# Fitting an antibody to the acidic loop and mixed strands of an HMA domain

A loop crowded with carboxylates needs polar partners to replace the water it gives up on binding. Strands that mix greasy side chains with basic ones need close packing and careful placement of charge. The site on this HMA domain-containing protein from Cytophagales has both, and an antibody Fv has to cover them together.

The target sequence: MSIILFVTNIQHSDLEMLGAVLGDIPGVVKWTIDLEDCDHVLRIVGNGVCSDMLQGKLNEAGFTCRRMLDS

The starting Fv: VH: EVQLQQSGAELVKPGASVKLSCKASGYISKYGYFHWVKQRPGRGLEWIGRISIRTGDTKYNLKFKSKATLTVDKPSSTAYMQLSSLTSEDSAVYYCAREIYTEESYNLYWGQGTTLTVSS VL: QAVVTQESALTTSPGETVTLTCRSSTGIDPYLSEENWVQEKPRHLFTGLIGGFGNRVPGVPARFSGSLIGNKAALTITGAQTEDEAIYFCALRTNSRYVFGGGTKLTVL

The predicted pose of the binder on its target:
């Protein structure tokens, strides 16, 4: 299993739609979102899940997100 | 590895203010927070607040909002907590903890603690 | 305001399996909250053990594992060792804020 971190613009009002989008993605096991974080960090636990595919699905649903990369 | 070095023990009088420091060294992420935690014997751990090293954004436990002020110096990777209007209830060990975000873990690295004694 | 409850004390023996529990009065929100475990050893030595989703912090011995069932988080030590005698805090992280449990003192005799 792997953990994928996104910087996002997700808000509390988006949570139902977010759950629906992520729930339809094979290999997503669990996720959490930090709504009071200054980067609105979305954390996804996946099994065999491609981060580029996750980003694409989230962007298609109207969420702004990018990988949280330190360097 | 991340290491946190907190400032030395403080002995202060009631009514004074004190500024505690916490310097992070080693691998330094631009994301995540410094957190401050109070520990008194028999009282467990109390979260005071957190500050973003990247933006300076703060959030406080309401209990401490008028007591603590958090600041950060980004170039030195040092967080500060000022405690004001000290009373004997502020005597405690204060910890800083640094959040590190990784693709494997979401962890706090803890400092060694600073003992504050407020003595009449 | 959440209250995080833990056993005040547990006793085990070297080689035994012991489970410490953690329960939130308001529940553990599956999308906003992550449970964490922190070990305190003498002289204020705090070490993160378990991060969110039961993930062991790098460098932590494999005998430590975290799990979540419903609104109850658990820390299991499989084959306890004498150096595991410590205080263990459950920490509930919600929206970058922490609420700590009262801590469980584990004695290894």
């Amino acid at each position: 299993m792997s953990i994928i971190l996104f910087v996002t613009n997700i808000q509390h009002s988006d949570l139902e739609m977010l759950g629906a989008v992520l729930g339809d993605i094979p290999g997503v096991v669990k996720w959490t979102i930090d709504l009071e974080d200054c980067d609105h960090v979305l954390r996804i636990v996946g099994n065999g899940v491609c981060s580029d595919m996750l980003q694409g699905k989230l962007n298609e649903a109207g969420f702004t997100c990018r990988r949280m990369l330190d360097s | 590895e991340v290491q946190l070095q907190q400032s030395g023990a403080e002995l202060v009088k009631p009514g004074a203010s004190v500024k505690l420091s916490c310097k992070a060294s080693g691998y330094i992420s631009k994301y995540g927070y410094f957190h401050w935690v109070k520990q008194r014997p028999g009282r467990g751990l109390e979260w005071i607040g957190r500050i973003s090293i990247r933006t300076g954004d703060t959030k406080y436990n309401l209990k401490f909002k008028s007591k603590a002020t958090l600041t950060v110096d980004k170039p030195s990777s040092t967080a500060y907590m000022q405690l004001s209007s000290l009373t004997s209830e502020d005597s405690a060990v204060y910890y800083c903890a640094r959040e590190i975000y990784t693709e494997e873990s979401y962890n706090l690295y803890w400092g060694q603690g600073t003992t504050l004694t407020v003595s009449s | 305001q959440a209250v995080v409850t833990q056993e005040s004390a547990l006793t085990t023996s070297p080689g035994e399996t012991v489970t410490l529990t953690c329960r939130s009065s308001t529940g553990i929100d599956p999308y906003l909250s992550e449970e964490n475990w922190v070990q305190e050893k003498p002289r204020h030595l705090f070490t993160g053990l378990i991060g969110g989703f039961g993930n062991r912090v790098p460098g932590v011995p494999a005998r430590f594992s975290g799990s979540l069932i419903g609104n109850k988080a658990a820390l299991t030590i499989t084959g306890a060792q004498t150096e595991d005698e410590a205080i263990y805090f459950c920490a509930l992280r919600t929206n970058s804020r922490y609420v700590f449990g009262g801590g469980t003192k584990l004695t290894v005799l």

Every structure and binding verdict here comes from computation, with no experiment behind it. Numbering runs sequentially along each chain rather than by an antibody scheme. Binder residues carry VH or VL, and unprefixed residues belong to the target.

At the start, VH CDR-H1 holds Asp70 in the target's tail. CDR-H2 and CDR-L3 face the acidic loop, Asp34 to Asp39, while CDR-H3, CDR-L1 and CDR-L2 lie against the strands. Each design modifies the parent sequence, meaning the best one so far.

## The acidic loop and its neighboring strands

The first design pairs VH K30R with VH S52Y, and I read the prediction as a gain for binding. VH Ser52 only grazes Cys38, whereas tyrosine packs against Cys38 and Asp39 and hydrogen-bonds to the latter. VH Arg30 gives up the lysine's backbone hydrogen bond to Asp70. The tyrosine's reach seems the likelier benefit, though neither swap is tested alone. Both enter the parent sequence.

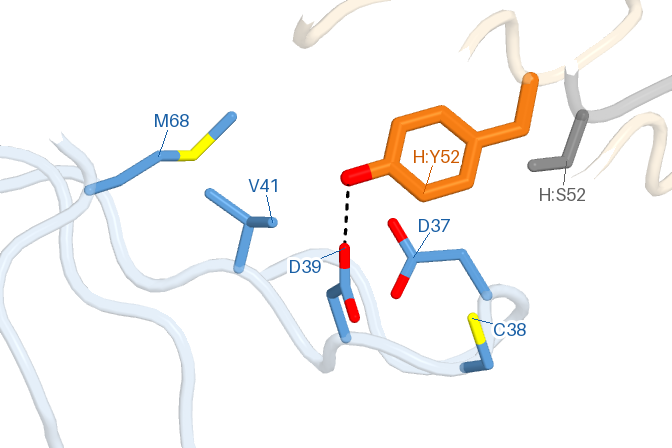
VH S52Y beside Asp37, Cys38 and Asp39, with the old side chain gray, the new one orange and target residues blue. Each close-up shows one of several predicted models, with close polar atoms joined by dashes; the text follows the consensus of the predictions, so the two can differ.

With VL S33R, the binder likely ranks far below the parent sequence. The serine brushes Thr32, and the arginine finds no stable partner. VL Leu32 also loses its packing on Ile33, and VH Arg50 its hydrogen bond to the Glu36 backbone. Perhaps the long side chain disturbs how the Fv sits.

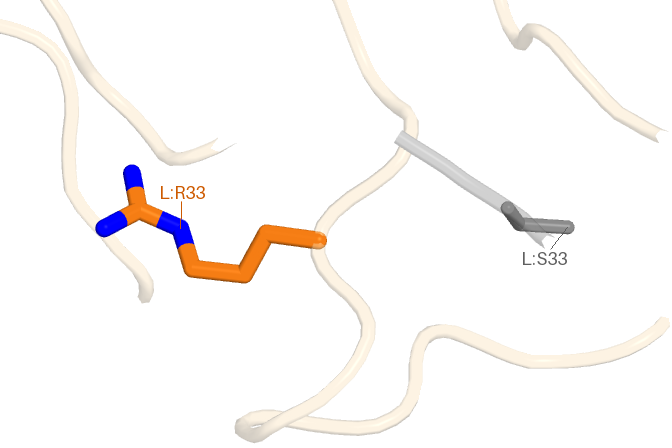
VL S33R, with the old binder overlaid on the new pose and no target residue near enough to draw.

Swap in VH Y52D and VH T102V, and the binder is expected to engage the target less readily. VH Asp52 trades the tyrosine's packing and hydrogen bond for a negative charge near Asp37, a plausible source of repulsion. VH Val102 loses the threonine's faint touch on Ile3, and neighboring VH Glu103 loses its backbone pairing there, so either swap could contribute.

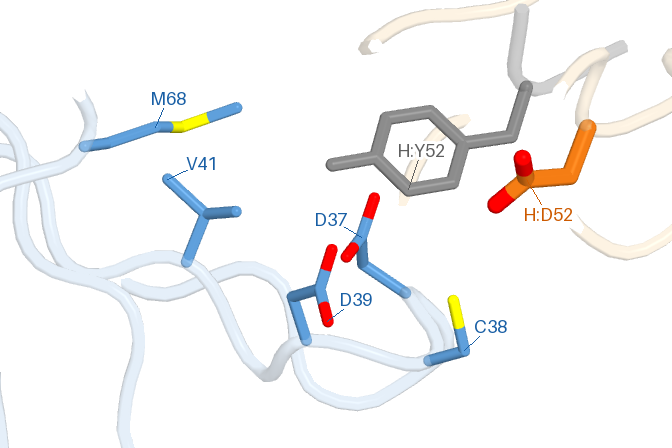
VH Y52D with Asp37, Cys38, Asp39, Val41 and Met68.

The VL R93K variant associates less readily than the parent sequence in the model. In CDR-L3, the arginine forms a salt bridge with Asp34 despite lying near Arg43. Lysine keeps the charge but hardly reaches Asp34, suggesting that arginine's length and broad guanidinium group matter.

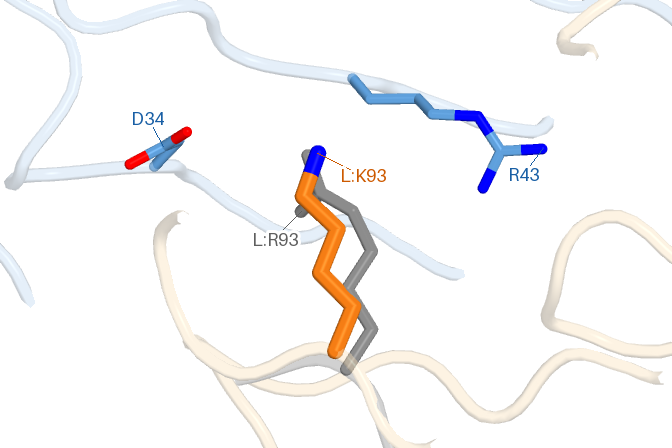
VL R93K with Asp34 and Arg43.

Together, VH Y101L and VL L32T decrease the predicted affinity. VH Tyr101 packs on Leu5 and Arg43, and VL Leu32 on Ile33 and Leu35. Both smaller replacements merely skim the target. Lost packing is a reasonable explanation, but I can't divide the cost between them.

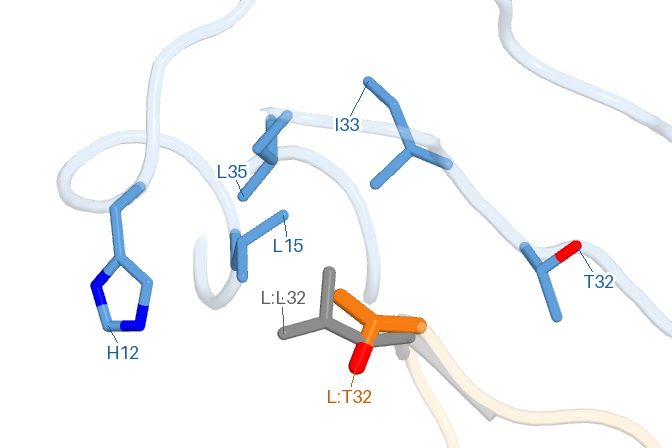
VL L32T with His12, Leu15, Thr32, Ile33 and Leu35.

## CDR-H1, from the tail to the loop

VH R30Y looks like a loss for predicted binding. The arginine lightly touches Leu69 and Asp70, and tyrosine makes no lasting contact. So small a change explains little, although a positive charge may be useful near the acidic tail.

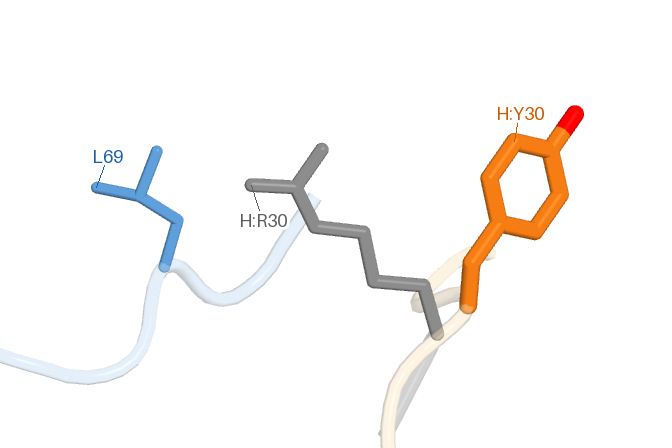
VH R30Y near Leu69.

VH Y33D probably puts the binder below the parent sequence. The tyrosine donates a hydrogen bond to Asp37. Aspartate is shorter, normally cannot donate that bond, and holds no contact. Its charge also seems a poor match for this loop.

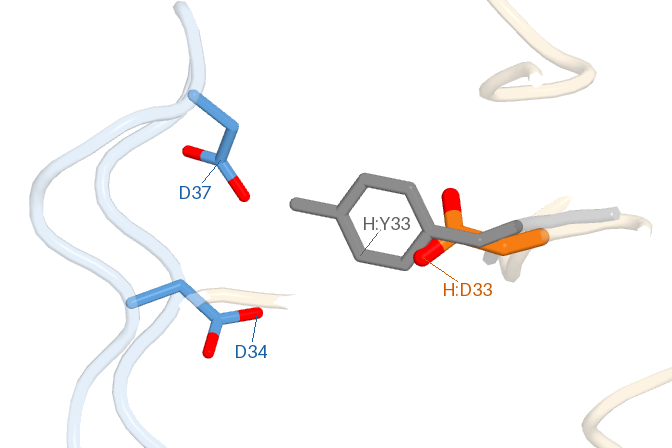
VH Y33D with Asp34 and Asp37.

## Around the central strands

Carrying VH D57Y and VL L32S, the binder is predicted to bind far less readily. In the parent sequence, VH Asp57 just brushes Glu36 while VL Leu32 packs on Ile33 and Leu35. The variant has no reliable pose, so its contacts are unknown. Serine would offer little hydrophobic surface, but the tyrosine could also be responsible.

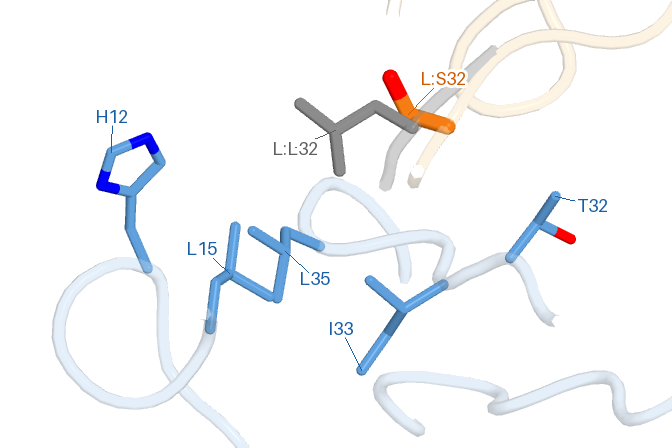
VL L32S with His12, Leu15, Thr32, Ile33 and Leu35.

The VH T102A variant is modelled as associating less readily than the parent sequence. A faint contact with Ile3 becomes a faint one with Leu5, and adjacent VH Tyr101 stops packing on Arg43. That packing also vanishes in the design with VH Val102, so threonine may help position CDR-H3.

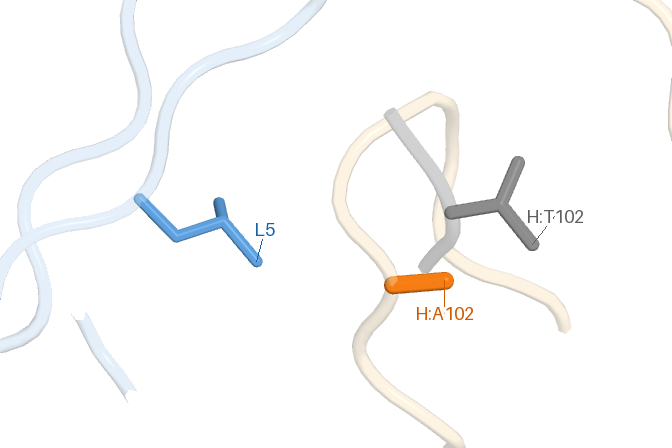
VH T102A beside Leu5.

Combining VL E34H with VL F53Y sharply reduces the computed affinity. VL Glu34 hydrogen-bonds to Thr32 and forms a salt bridge with Arg43, while VL Phe53 lies across Lys30, Trp31, Thr32 and Val45. Histidine removes the negative charge, and tyrosine adds a hydroxyl to a packed ring. With no dependable pose, I can't tell which matters.

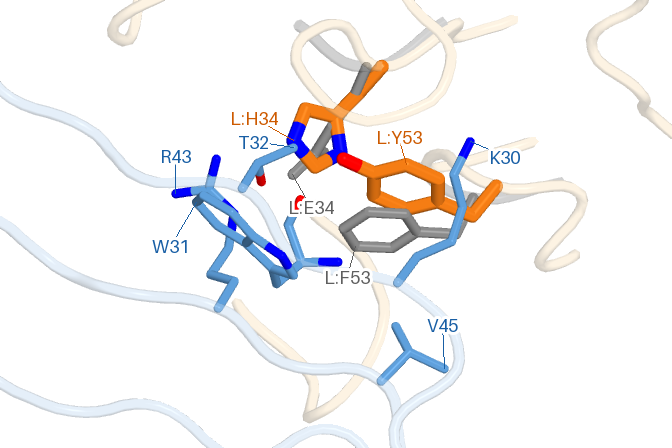
VL F53Y and VL E34H overlaid on the earlier design's pose, with Lys30, Trp31, Thr32, Arg43 and Val45.

As I read the model, VH S29D with VL E34I is a loss for binding. VH Ser29 hydrogen-bonds to Asp70, but aspartate does not, and VH Tyr27 lets go of Asp70 too. VL Ile34 packs on Thr32 and Arg43 without the glutamate's hydrogen bond or salt bridge. Either polar loss could account for the result.

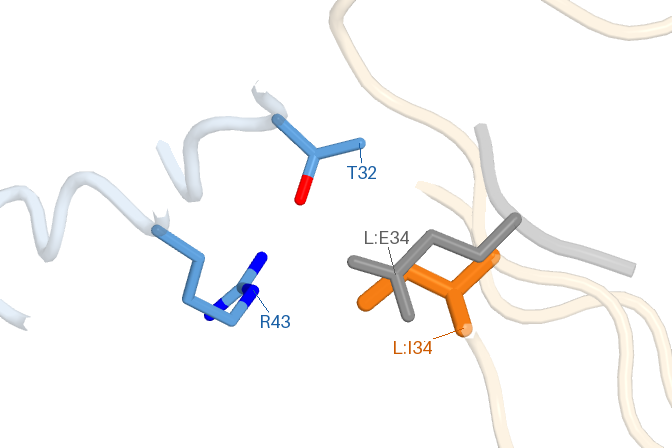
VL E34I with Thr32 and Arg43.

With VH S29G and VL L32I, the binder likely falls below the parent sequence. Glycine lacks the hydroxyl that holds Asp70. VL Ile32 keeps Leu35 but loses Ile33, hinting that shape matters as well as hydrophobicity, though the effects are entangled.

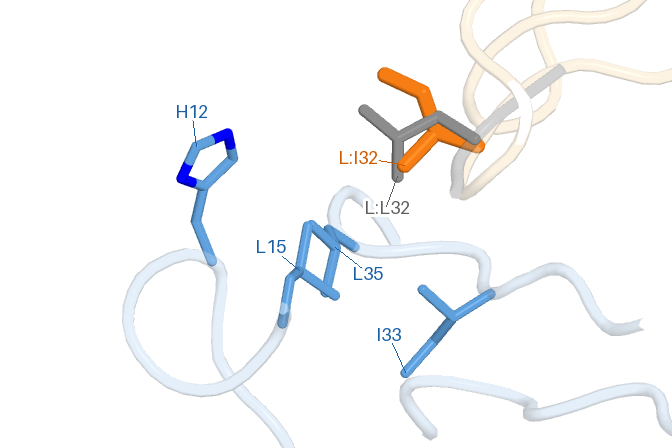
VL L32I with His12, Leu15, Ile33 and Leu35.

## The light chain, from loop to helix

Given VL R93K and VL R97Y, the binder is expected to bind much less readily. VL Lys93 loses the salt bridge to Asp34 while staying close to positively charged Arg43. VL Tyr97 replaces a salt bridge to Glu36 with a hydrogen bond. The drop exceeds that of VL R93K alone, suggesting that the charge facing Glu36 counts too.

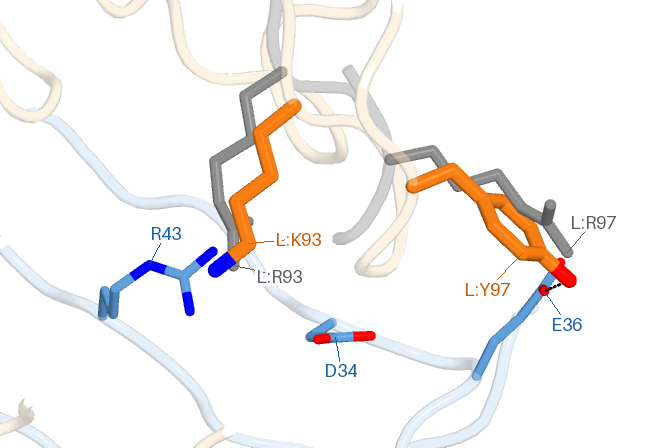
VL R93K and VL R97Y with Asp34, Glu36 and Arg43.

The VL N55L variant is predicted to associate more readily than the parent sequence. In CDR-L2, asparagine only skirts Ile3 and Val45, whereas leucine packs on Ile3. Nearby VL Phe53 gains packing on Arg43, although VH Glu103 loses a salt bridge to Arg67. A nonpolar side chain apparently suits this greasy patch, and the swap joins the parent sequence.

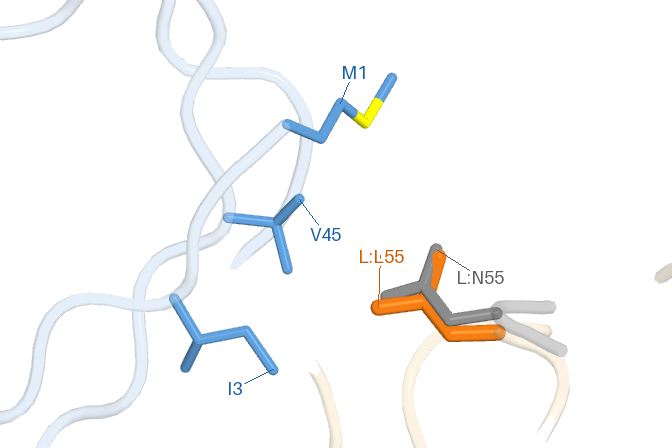
VL N55L with Met1, Ile3 and Val45.

In CDR-L1, VL Y31L greatly lowers the modelled affinity. Yet leucine, like tyrosine, packs on Leu15 and Trp31 and keeps the backbone hydrogen bond to Ile33. The contacts don't explain the drop, though a flat ring may fit here more snugly.

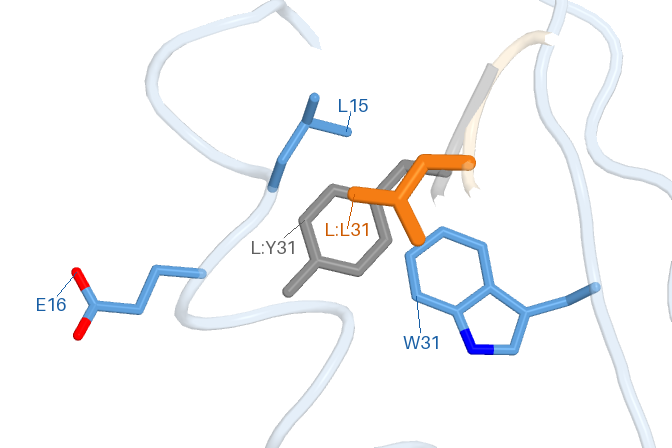
VL Y31L with Leu15, Glu16 and Trp31.

VH Y31D together with VL Y31L is, to my eye, a large loss for predicted binding. VH Asp31 keeps the tyrosine's contact with Met68 but loses Leu69. VL Leu31 retains Trp31 and the backbone bond but loses Leu15. Since the VL swap is so costly alone, the aspartate's share is unclear.

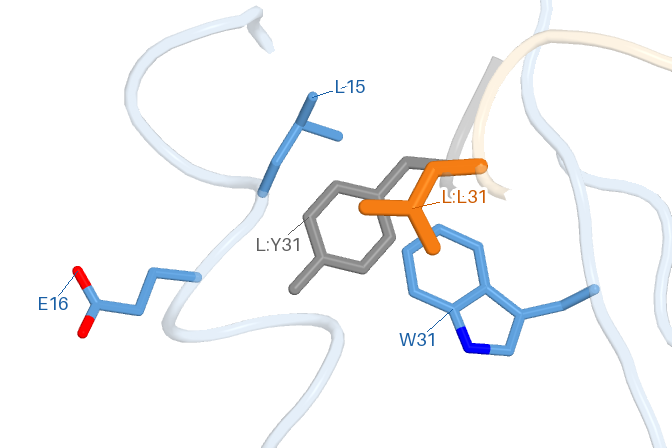
VL Y31L in the double swap, with Leu15, Glu16 and Trp31.

With VL L32E, the binder likely ranks far beneath the parent sequence. Leucine's packing on Ile33 and Leu35 dwindles to glancing contacts, and VL Tyr31 and VL Asn95 lose packing too. A carboxylate is probably ill suited to this hydrophobic spot. Leucine's fit would also help explain the designs with threonine, serine and isoleucine here.

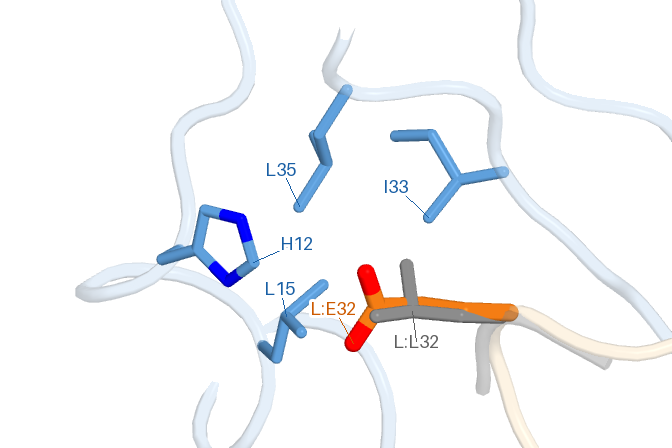
VL L32E with His12, Leu15, Ile33 and Leu35.

## What this target wants

The best design carries VH K30R, VH S52Y and VL N55L. It is predicted to bind better than the starting Fv, with moderate confidence in its interface.

Its sequence: VH: EVQLQQSGAELVKPGASVKLSCKASGYISRYGYFHWVKQRPGRGLEWIGRIYIRTGDTKYNLKFKSKATLTVDKPSSTAYMQLSSLTSEDSAVYYCAREIYTEESYNLYWGQGTTLTVSS VL: QAVVTQESALTTSPGETVTLTCRSSTGIDPYLSEENWVQEKPRHLFTGLIGGFGLRVPGVPARFSGSLIGNKAALTITGAQTEDEAIYFCALRTNSRYVFGGGTKLTVL

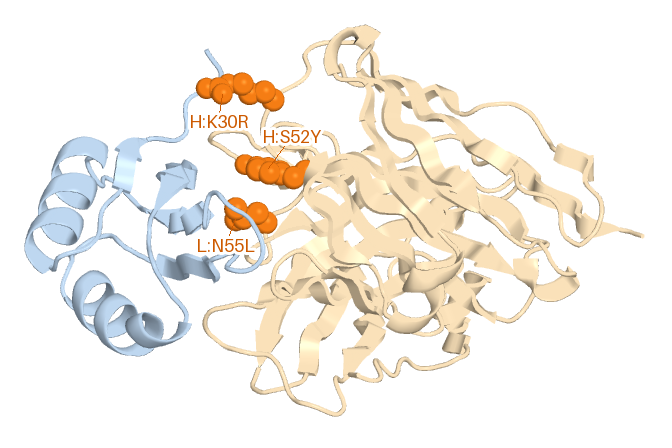
The final complex, with the target pale blue, the binder pale orange and side chains that differ from the start as orange spheres.

At the acidic loop, the predictions favor long hydrogen-bond donors and positive charges: VL Arg93 for Asp34, VL Arg97 for Glu36, VH Tyr33 for Asp37 and VH Tyr52 for Asp39. Over the strands and helix, they favor well-fitted rings and leucines, most clearly VL Tyr31, VL Leu32 and VL Leu55. They also lean toward keeping VH Arg30 and VH Thr102, despite their sparse contacts.

Evidence from paired swaps is weaker, but it supports VH Tyr101 and VL Phe53 for packing, VL Glu34 opposite Arg43, and the VH Ser29 hydroxyl at Asp70.

The predictions argue against acids facing the acidic loop or the Ile33 and Leu35 patch, and against arginine at VL position 33. Even mild swaps, such as lysine for VL Arg93 or leucine for VL Tyr31, carry a predicted cost, so side-chain shape deserves as much care as charge.